# Side-chain changes in a nanobody designed against a YafQ family toxin

Target, a type II toxin-antitoxin system YafQ family toxin from an unclassified Bifidobacterium: MYELSFSKEFLRDAKKLKKKHYDMGKLYEVFHVLERGDAETLRRKYRDHQLKGDLKAYRELHVEADWLLIYRVEENILLITLMRTGSHDQLLR

Starting nanobody: QVQLVETGGGLVQPGGSLRLSCTASGFEFFVFNVTWYRQAPGKQRELVAVIDYDGTKTNYTDSVRGRFTISRDNTKNMVYLQMNSLKPEDTAVYYCNVKSLGSWGQGTQVTVSS

Computed backbone of the complex, before any changes:
């Protein structure tokens, strides 16, 4: 079982999505899957993958088609930190 | 600034009921687990009930199980503790808390006395 932690950026992102009436229940489903470490469901349902290059410390999954969640895992302390969430356009740099 | 606010306490006779509320000003609960604690005079603060971020998982200390119900409404940014069949031993200051924030409010006094 992993503990979830949230970056300040993630909290701002999530608040925007809530104000835009995104279905927060779908986000909570992902939280439950992350907490139990269900790698098979992450891979099959949420298309979870490691990011490349300078971002290889992070993973990305799709809550839905254009709803991304970026996170990192610290396995030694069973901690998942949620970094960013939102559409591709919202998260592009 | 995060400020947790507990309300709904009061004086009630044994067997009575109270509903406590918890909210935060300037902070949204909807991704956080929330815990109710209580502290009676001369005792350490003890866990009463916990609810996860979407309300699908709850747990209670044994002395309140079956009498207290924790719930939440994330659209209103509120967490509740319904307390039924109150006993004198439930007399305490009740606090809501979010562990990751490390903040405590002033609490709300519950007194169960004839």
């Amino acid at each position: 079982m992993y503990e979830l932690s949230f970056s300040k950026e993630f909290l701002r992102d999530a608040k925007k999505l809530k104000k835009k009436h995104y279905d927060m229940g779908k986000l909570y489903e992902v939280f439950h899957v992350l907490e139990r470490g269900d790698a098979e469901t992450l891979r099959r349902k949420y298309r979870d993958h490691q990011l490349k290059g300078d971002l290889k410390a992070y993973r990305e999954l799709h809550v839905e088609a254009d709803w991304l969640l970026i996170y990192r895992v610290e396995e030694n302390i069973l901690l998942i930190t949620l970094m960013r969430t939102g559409s591709h356009d919202q998260l592009l740099r | 600034q995060v400020q947790l606010v507990e309300t709904g306490g009061g004086l009630v006779q044994p067997g009575g009921s109270l509903r406590l509320s918890c909210t935060a000003s300037g902070f949204e609960f909807f991704v956080f687990n929330v815990t109710w604690y209580r502290q009676a005079p001369g005792k350490q603060r003890e866990l009463v009930a916990v609810i996860d971020y979407d309300g699908t998982k709850t747990n209670y200390t044994d002395s309140v199980r079956g009498r207290f119900t924790i719930s939440r409404d994330n659209t209103k940014n509120m967490v509740y503790l319904q307390m039924n069949s109150l006993k004198p031993e439930d007399t305490a200051v009740y606090y809501c808390n979010v562990k990751s924030l490390g903040s405590w409010g002033q609490g709300t006094q519950v007194t169960v006395s004839s």

The site comprised the toxin's helical residues L11, A14, K15, K18, M24, Y28, F31, H32 and E35, together with F6 on a strand. The nanobody, numbered sequentially along its chain, met it through CDR1, CDR2 and framework residue N74. All structures and binding effects were computed, and none was measured. Each mutant was made from and compared with the current lead, initially the starting nanobody.

## 1. V31I, Y53W and D54N

In CDR1, V31 lay against toxin F6 and F31. In CDR2, Y53 touched toxin Y28, F31, H32 and E35, hydrogen bonding to the last two, while D54 touched toxin Y28 and hydrogen bonded to H32. Changing all three gave a large predicted loss and no reliable binding pose. The bulkier isoleucine and tryptophan may have crowded the interface.

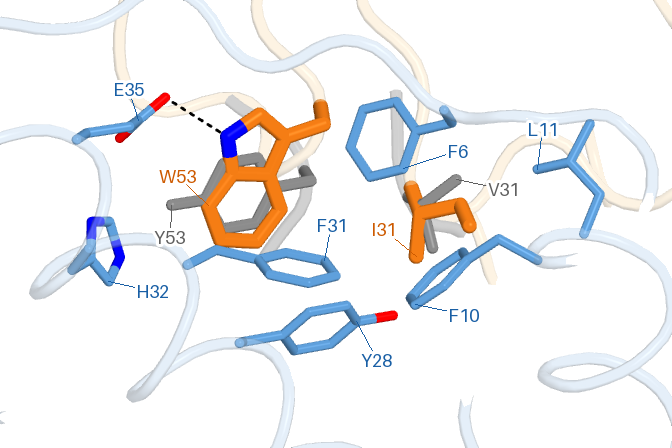
Y53W and V31I near toxin F6, Y28, F31 and H32, with old side chains gray, new ones orange and toxin residues blue. In every panel, a dashed line is a polar contact in that particular model; only those that persist from model to model count as bonds in the text.

## 2. F30W, D54N and T56S

F30 in CDR1 rested on toxin A14, K15 and K18, with a backbone hydrogen bond to Y28. D54 bonded to toxin H32, which T56 only grazed. The mutant was predicted to destabilize the complex greatly, and its placement was uncertain. An oversized ring or the missing carboxylate could have been responsible.

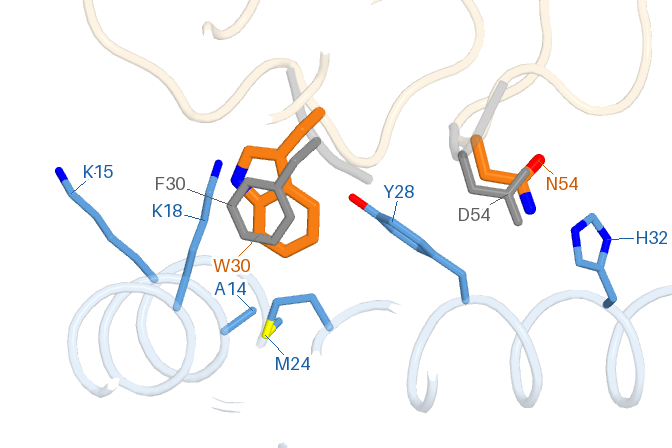
F30W and D54N with toxin A14, K15, K18, Y28 and H32.

## 3. S100A

S100 in CDR3 had no persistent contact with the toxin. Removing its hydroxyl produced a large predicted gain, and this mutant became the current lead.

A100 made no steady contact either. Elsewhere, nanobody E28 gained contact with toxin L11 and T56 a hydrogen bond to toxin H32, while the E28 salt bridge and N74 backbone bond to toxin K18 disappeared. The effect was presumably indirect, perhaps through loop conformation.

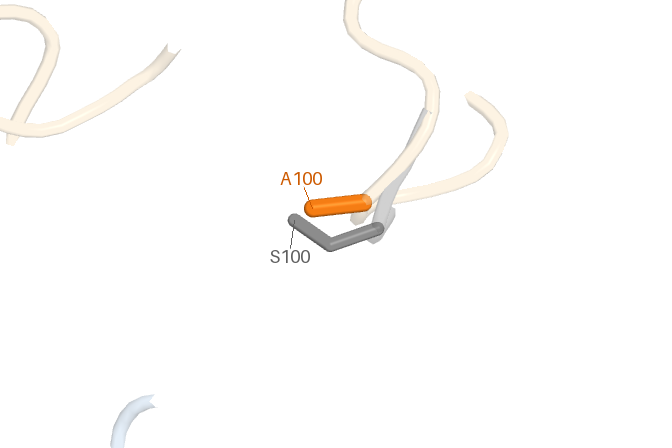
S100A, with no toxin residue near enough to be drawn.

## 4. F30Y, F32Y and D52K

F30 now touched toxin A14, K18 and M24, nanobody F32 covered toxin F6 and L11, and D52 in CDR2 brushed toxin H32. A large predicted loss followed, without a dependable pose. Burying a hydroxyl at position 30 or reversing the charge at 52 may have been costly.

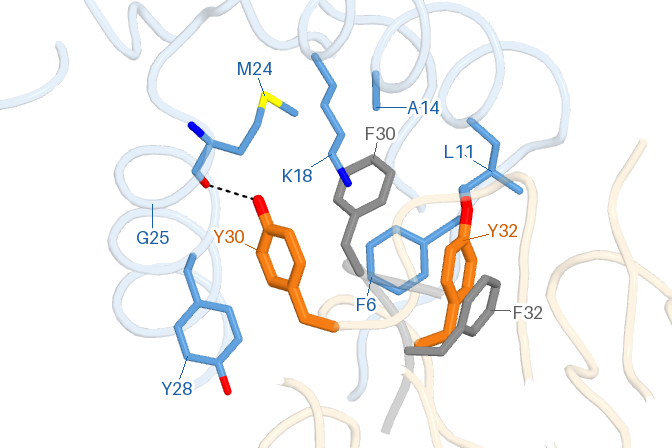
F30Y and F32Y beside toxin F6, L11, A14, K18 and M24.

## 5. V34M and K57R

V34 in CDR1 made no steady toxin contact, and K57 in CDR2 only skimmed toxin M1, H32 and E35. The pair was predicted to stabilize the complex and was carried forward.

M34 stayed out of contact, whereas R57 formed a hydrogen bond to toxin H32 and a salt bridge with E35. F30 regained toxin K15, and T56 lost its hydrogen bond. Arginine's guanidinium group plausibly reached these polar partners better than lysine had, although M34 may also have contributed.

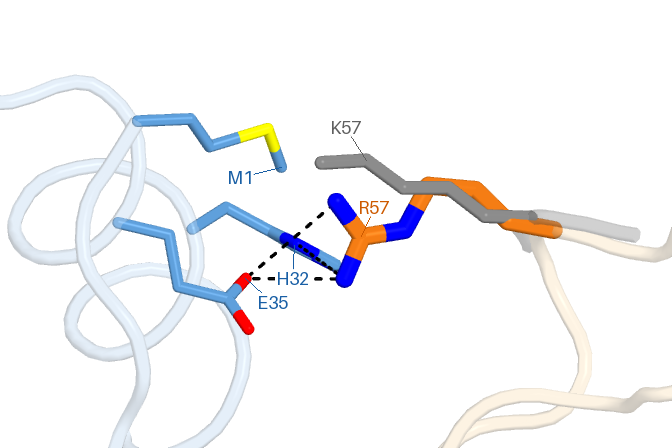
K57R with toxin M1, H32 and E35.

## 6. F32Y, G55A and R57N

Nanobody F32 sat on toxin F6 and L11, G55 in CDR2 had no lasting contact, and R57 bonded to toxin H32 and E35. The result was a predicted gain, and all three changes entered the current lead.

Y32 kept the same partners, A55 made no steady contact, and N57 scarcely reached toxin H32, so the salt bridge proved dispensable here. D54 and T56 now packed against that histidine. Alanine may have steadied CDR2, but no change was tested alone.

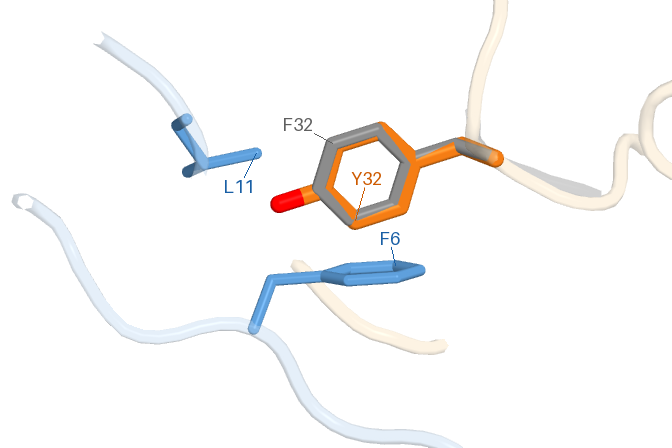
F32Y against toxin F6 and L11.

## 7. E28I and V31R

Nanobody E28 touched toxin L11, and V31 lay against toxin F6 and F31. These changes were predicted to destabilize the complex severely, leaving no credible pose. A long, charged arginine probably suited the aromatic patch poorly, though E28I could not be excluded as a cause.

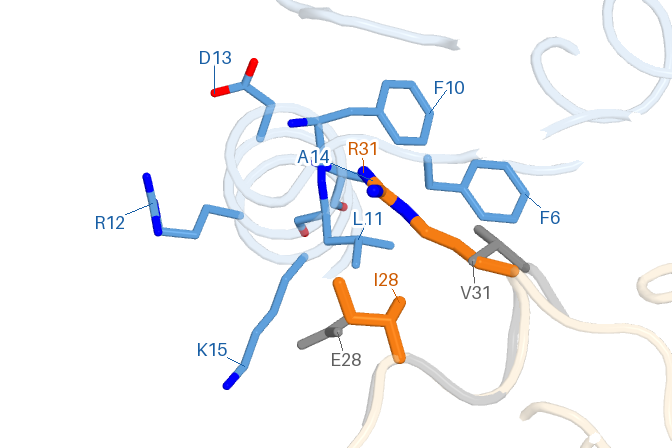
V31R and E28I laid onto the earlier design's pose, near toxin F6, F10, L11 and K15.

## 8. Y32W

Nanobody Y32 spanned toxin F6 and L11. Enlarging it to tryptophan brought a predicted loss. W32 retained toxin F6 but not L11, and D54 no longer packed on toxin H32. The fused ring apparently fitted this surface less well than a single ring.

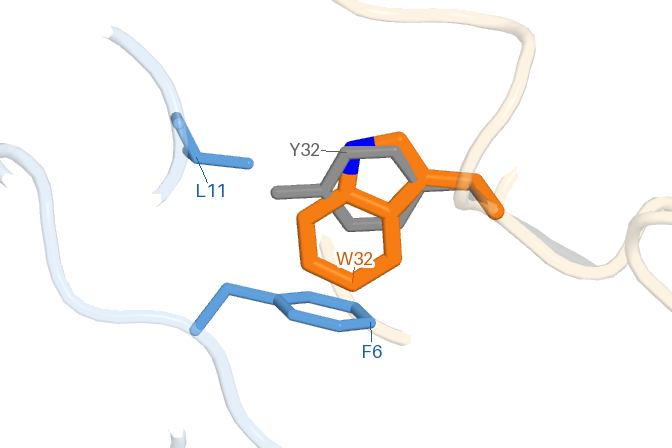
Y32W beside toxin F6 and L11.

## 9. F30E and V31I

F30 contacted toxin A14, K15, K18 and M24, and V31 met toxin F6 and F31. The predicted loss was large, and no trustworthy pose emerged. Despite the nearby lysines, glutamate was probably a poor substitute for a ring lying on nonpolar atoms. The extra bulk of isoleucine may also have mattered.

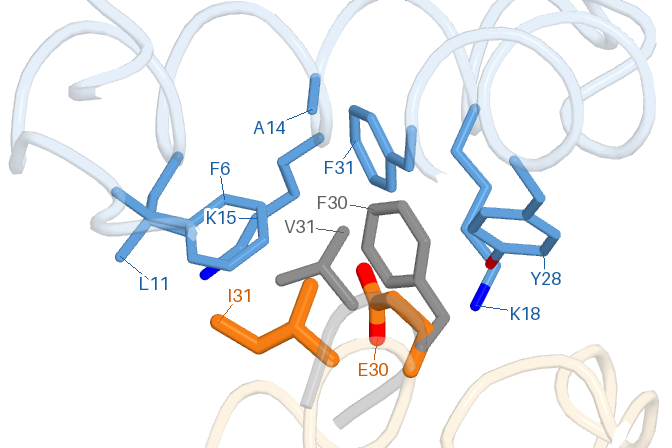
F30E and V31I among toxin F6, A14, K15, K18 and F31.

## 10. F30Y, V31T and Y53R

The original residues together covered much of the site, from toxin F6 and A14 to H32 and E35. Their replacement was predicted to destabilize the complex sharply, and the pose was unresolved. Every change added polarity, which likely worked against burial.

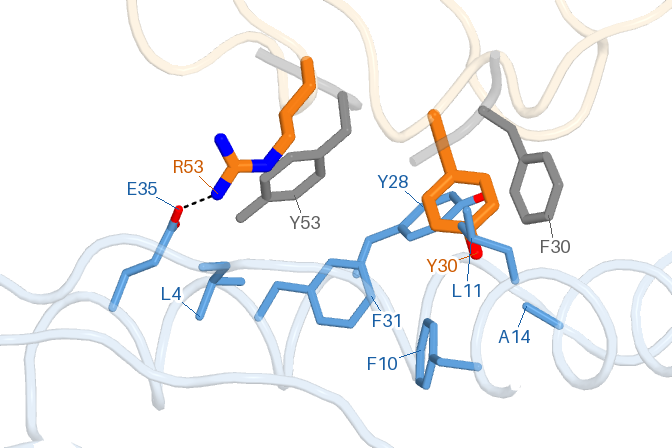
Y53R and F30Y with toxin A14, Y28, F31 and E35.

## 11. F30Y, Y32R and D54V

F30 and Y32 supplied the CDR1 rings over toxin A14, M24, F6 and L11, while D54 bonded to toxin H32. This mutant showed a large predicted loss and could not be placed reliably. Arginine removed a ring and valine could not form the side-chain bond, either of which might have contributed alongside F30Y.

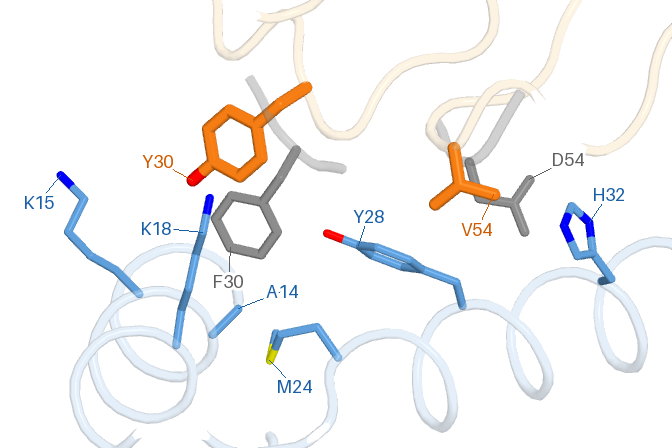
F30Y and D54V near toxin K18, M24, Y28 and H32.

## 12. Y32F and D52E

Nanobody Y32 lay on toxin F6 and L11, and D52 hardly touched toxin H32. The changes were predicted to destabilize the complex.

F32 kept both partners, but E52 brought its negative charge close to toxin E35, and D54 and T56 lost their packing on toxin H32. Repulsion was a plausible cause, although the missing tyrosine hydroxyl was not assessed separately.

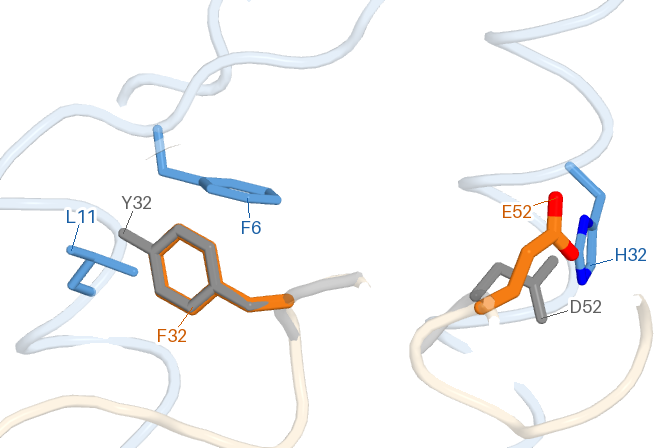
Y32F and D52E with toxin F6, L11 and H32.

## 13. F30L and Y53W

F30 rested between toxin A14, K15, K18 and M24, and Y53 hydrogen bonded to toxin H32 and E35. A large predicted loss resulted, with no convincing pose. Both replacements were hydrophobic, suggesting that shape or the tyrosine hydroxyl mattered as well.

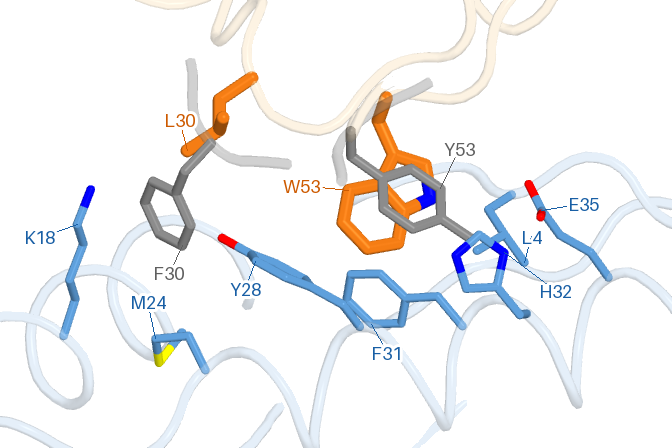
Y53W and F30L near toxin K18, M24, Y28, H32 and E35.

## 14. Y53I and D54L

Both original residues touched toxin Y28 and hydrogen bonded to H32. The aliphatic pair was predicted to destabilize the complex greatly and yielded no secure pose. Neither new side chain could hydrogen bond, which probably left the histidine poorly matched.

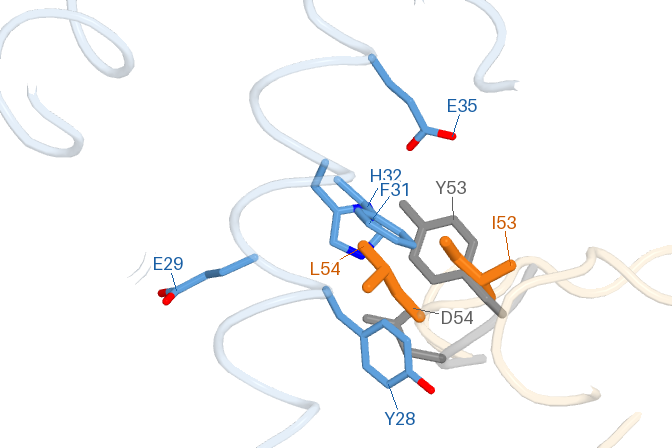
Y53I and D54L laid onto the earlier design's pose, beside toxin Y28, F31, H32 and E35.

## 15. Y53V

Y53 extended across toxin Y28, F31, H32 and E35. This single change caused a large predicted loss.

V53 reached only toxin Y28, and both hydrogen bonds from this position were gone. T56 also lost toxin H32, and N74 its hydrogen bond to toxin Y28. The tyrosine thus appeared to support neighbouring contacts as well as its own.

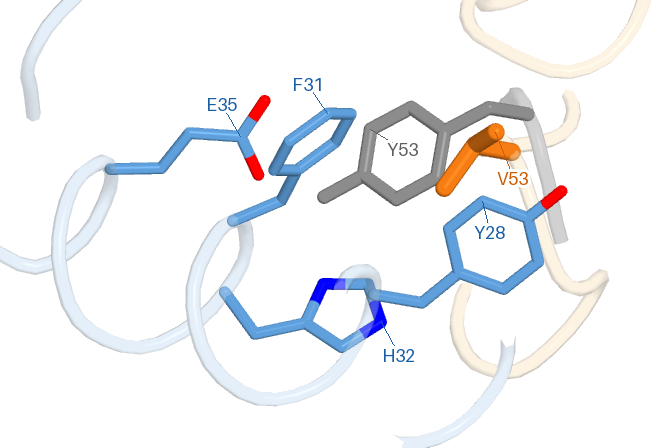
Y53V with toxin Y28, F31, H32 and E35.

## 16. F30L, Y53Q and D54L

F30 touched toxin A14, K15, K18 and M24, while Y53 and D54 engaged toxin Y28 and H32. The mutant suffered a large predicted loss, and its pose remained uncertain. Glutamine could still hydrogen bond, but removing two rings and a carboxylate together probably sacrificed too much.

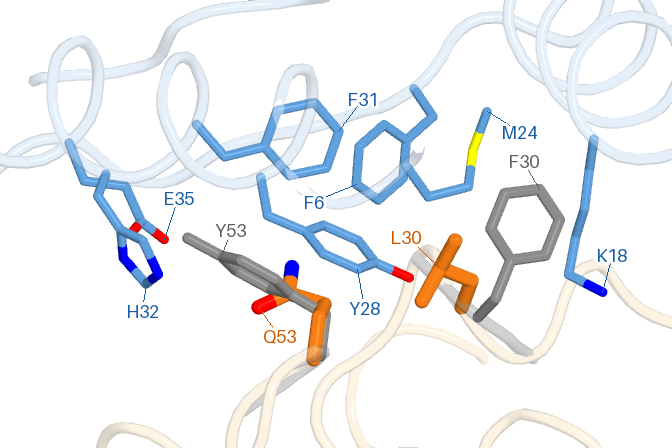
F30L and Y53Q laid onto the earlier design's pose, near toxin K18, M24, Y28, H32 and E35.

## The final design and the preferences of the site

Mutant 6 was the best design overall, with a confidently modelled interface and a large predicted gain over the start. It carried F32Y, V34M, G55A, K57N and S100A.

Final nanobody: QVQLVETGGGLVQPGGSLRLSCTASGFEFFVYNMTWYRQAPGKQRELVAVIDYDATNTNYTDSVRGRFTISRDNTKNMVYLQMNSLKPEDTAVYYCNVKALGSWGQGTQVTVSS

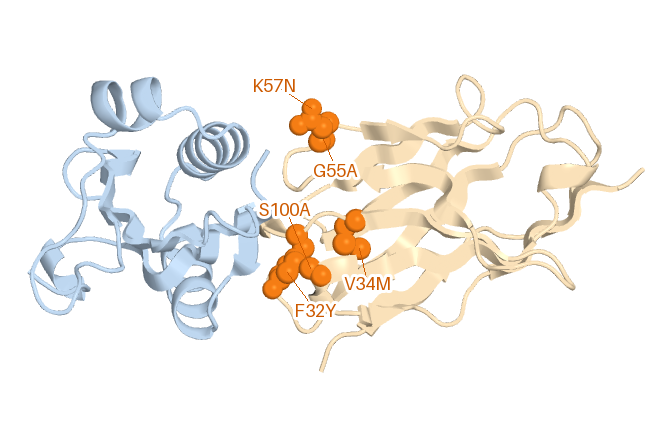
The final complex, with the toxin pale blue, the nanobody pale orange and side chains differing from the start as orange spheres.

In CDR1, the predictions favor phenylalanine at 30 against toxin A14, K15, K18 and M24, a small hydrophobic valine at 31 against toxin F6 and F31, and a single aromatic ring at 32 over toxin F6 and L11. In CDR2, they favor tyrosine at 53, which both packs and hydrogen bonds to toxin H32 and E35, with aspartate at 54 also bonding to the histidine. Nanobody E28, T56 and N74 complete the interface. The evidence is firmest for positions 32 and 53, since 30, 31 and 54 were changed only in combination.

The predictions argue against tryptophan at 32, a short aliphatic residue at 53 and, less certainly, added bulk or polarity at 30 and 31 or a longer acidic side chain near toxin E35. They favor preserving this core while exploring peripheral positions, where the small change S100A gave a large predicted gain without steadily touching the toxin.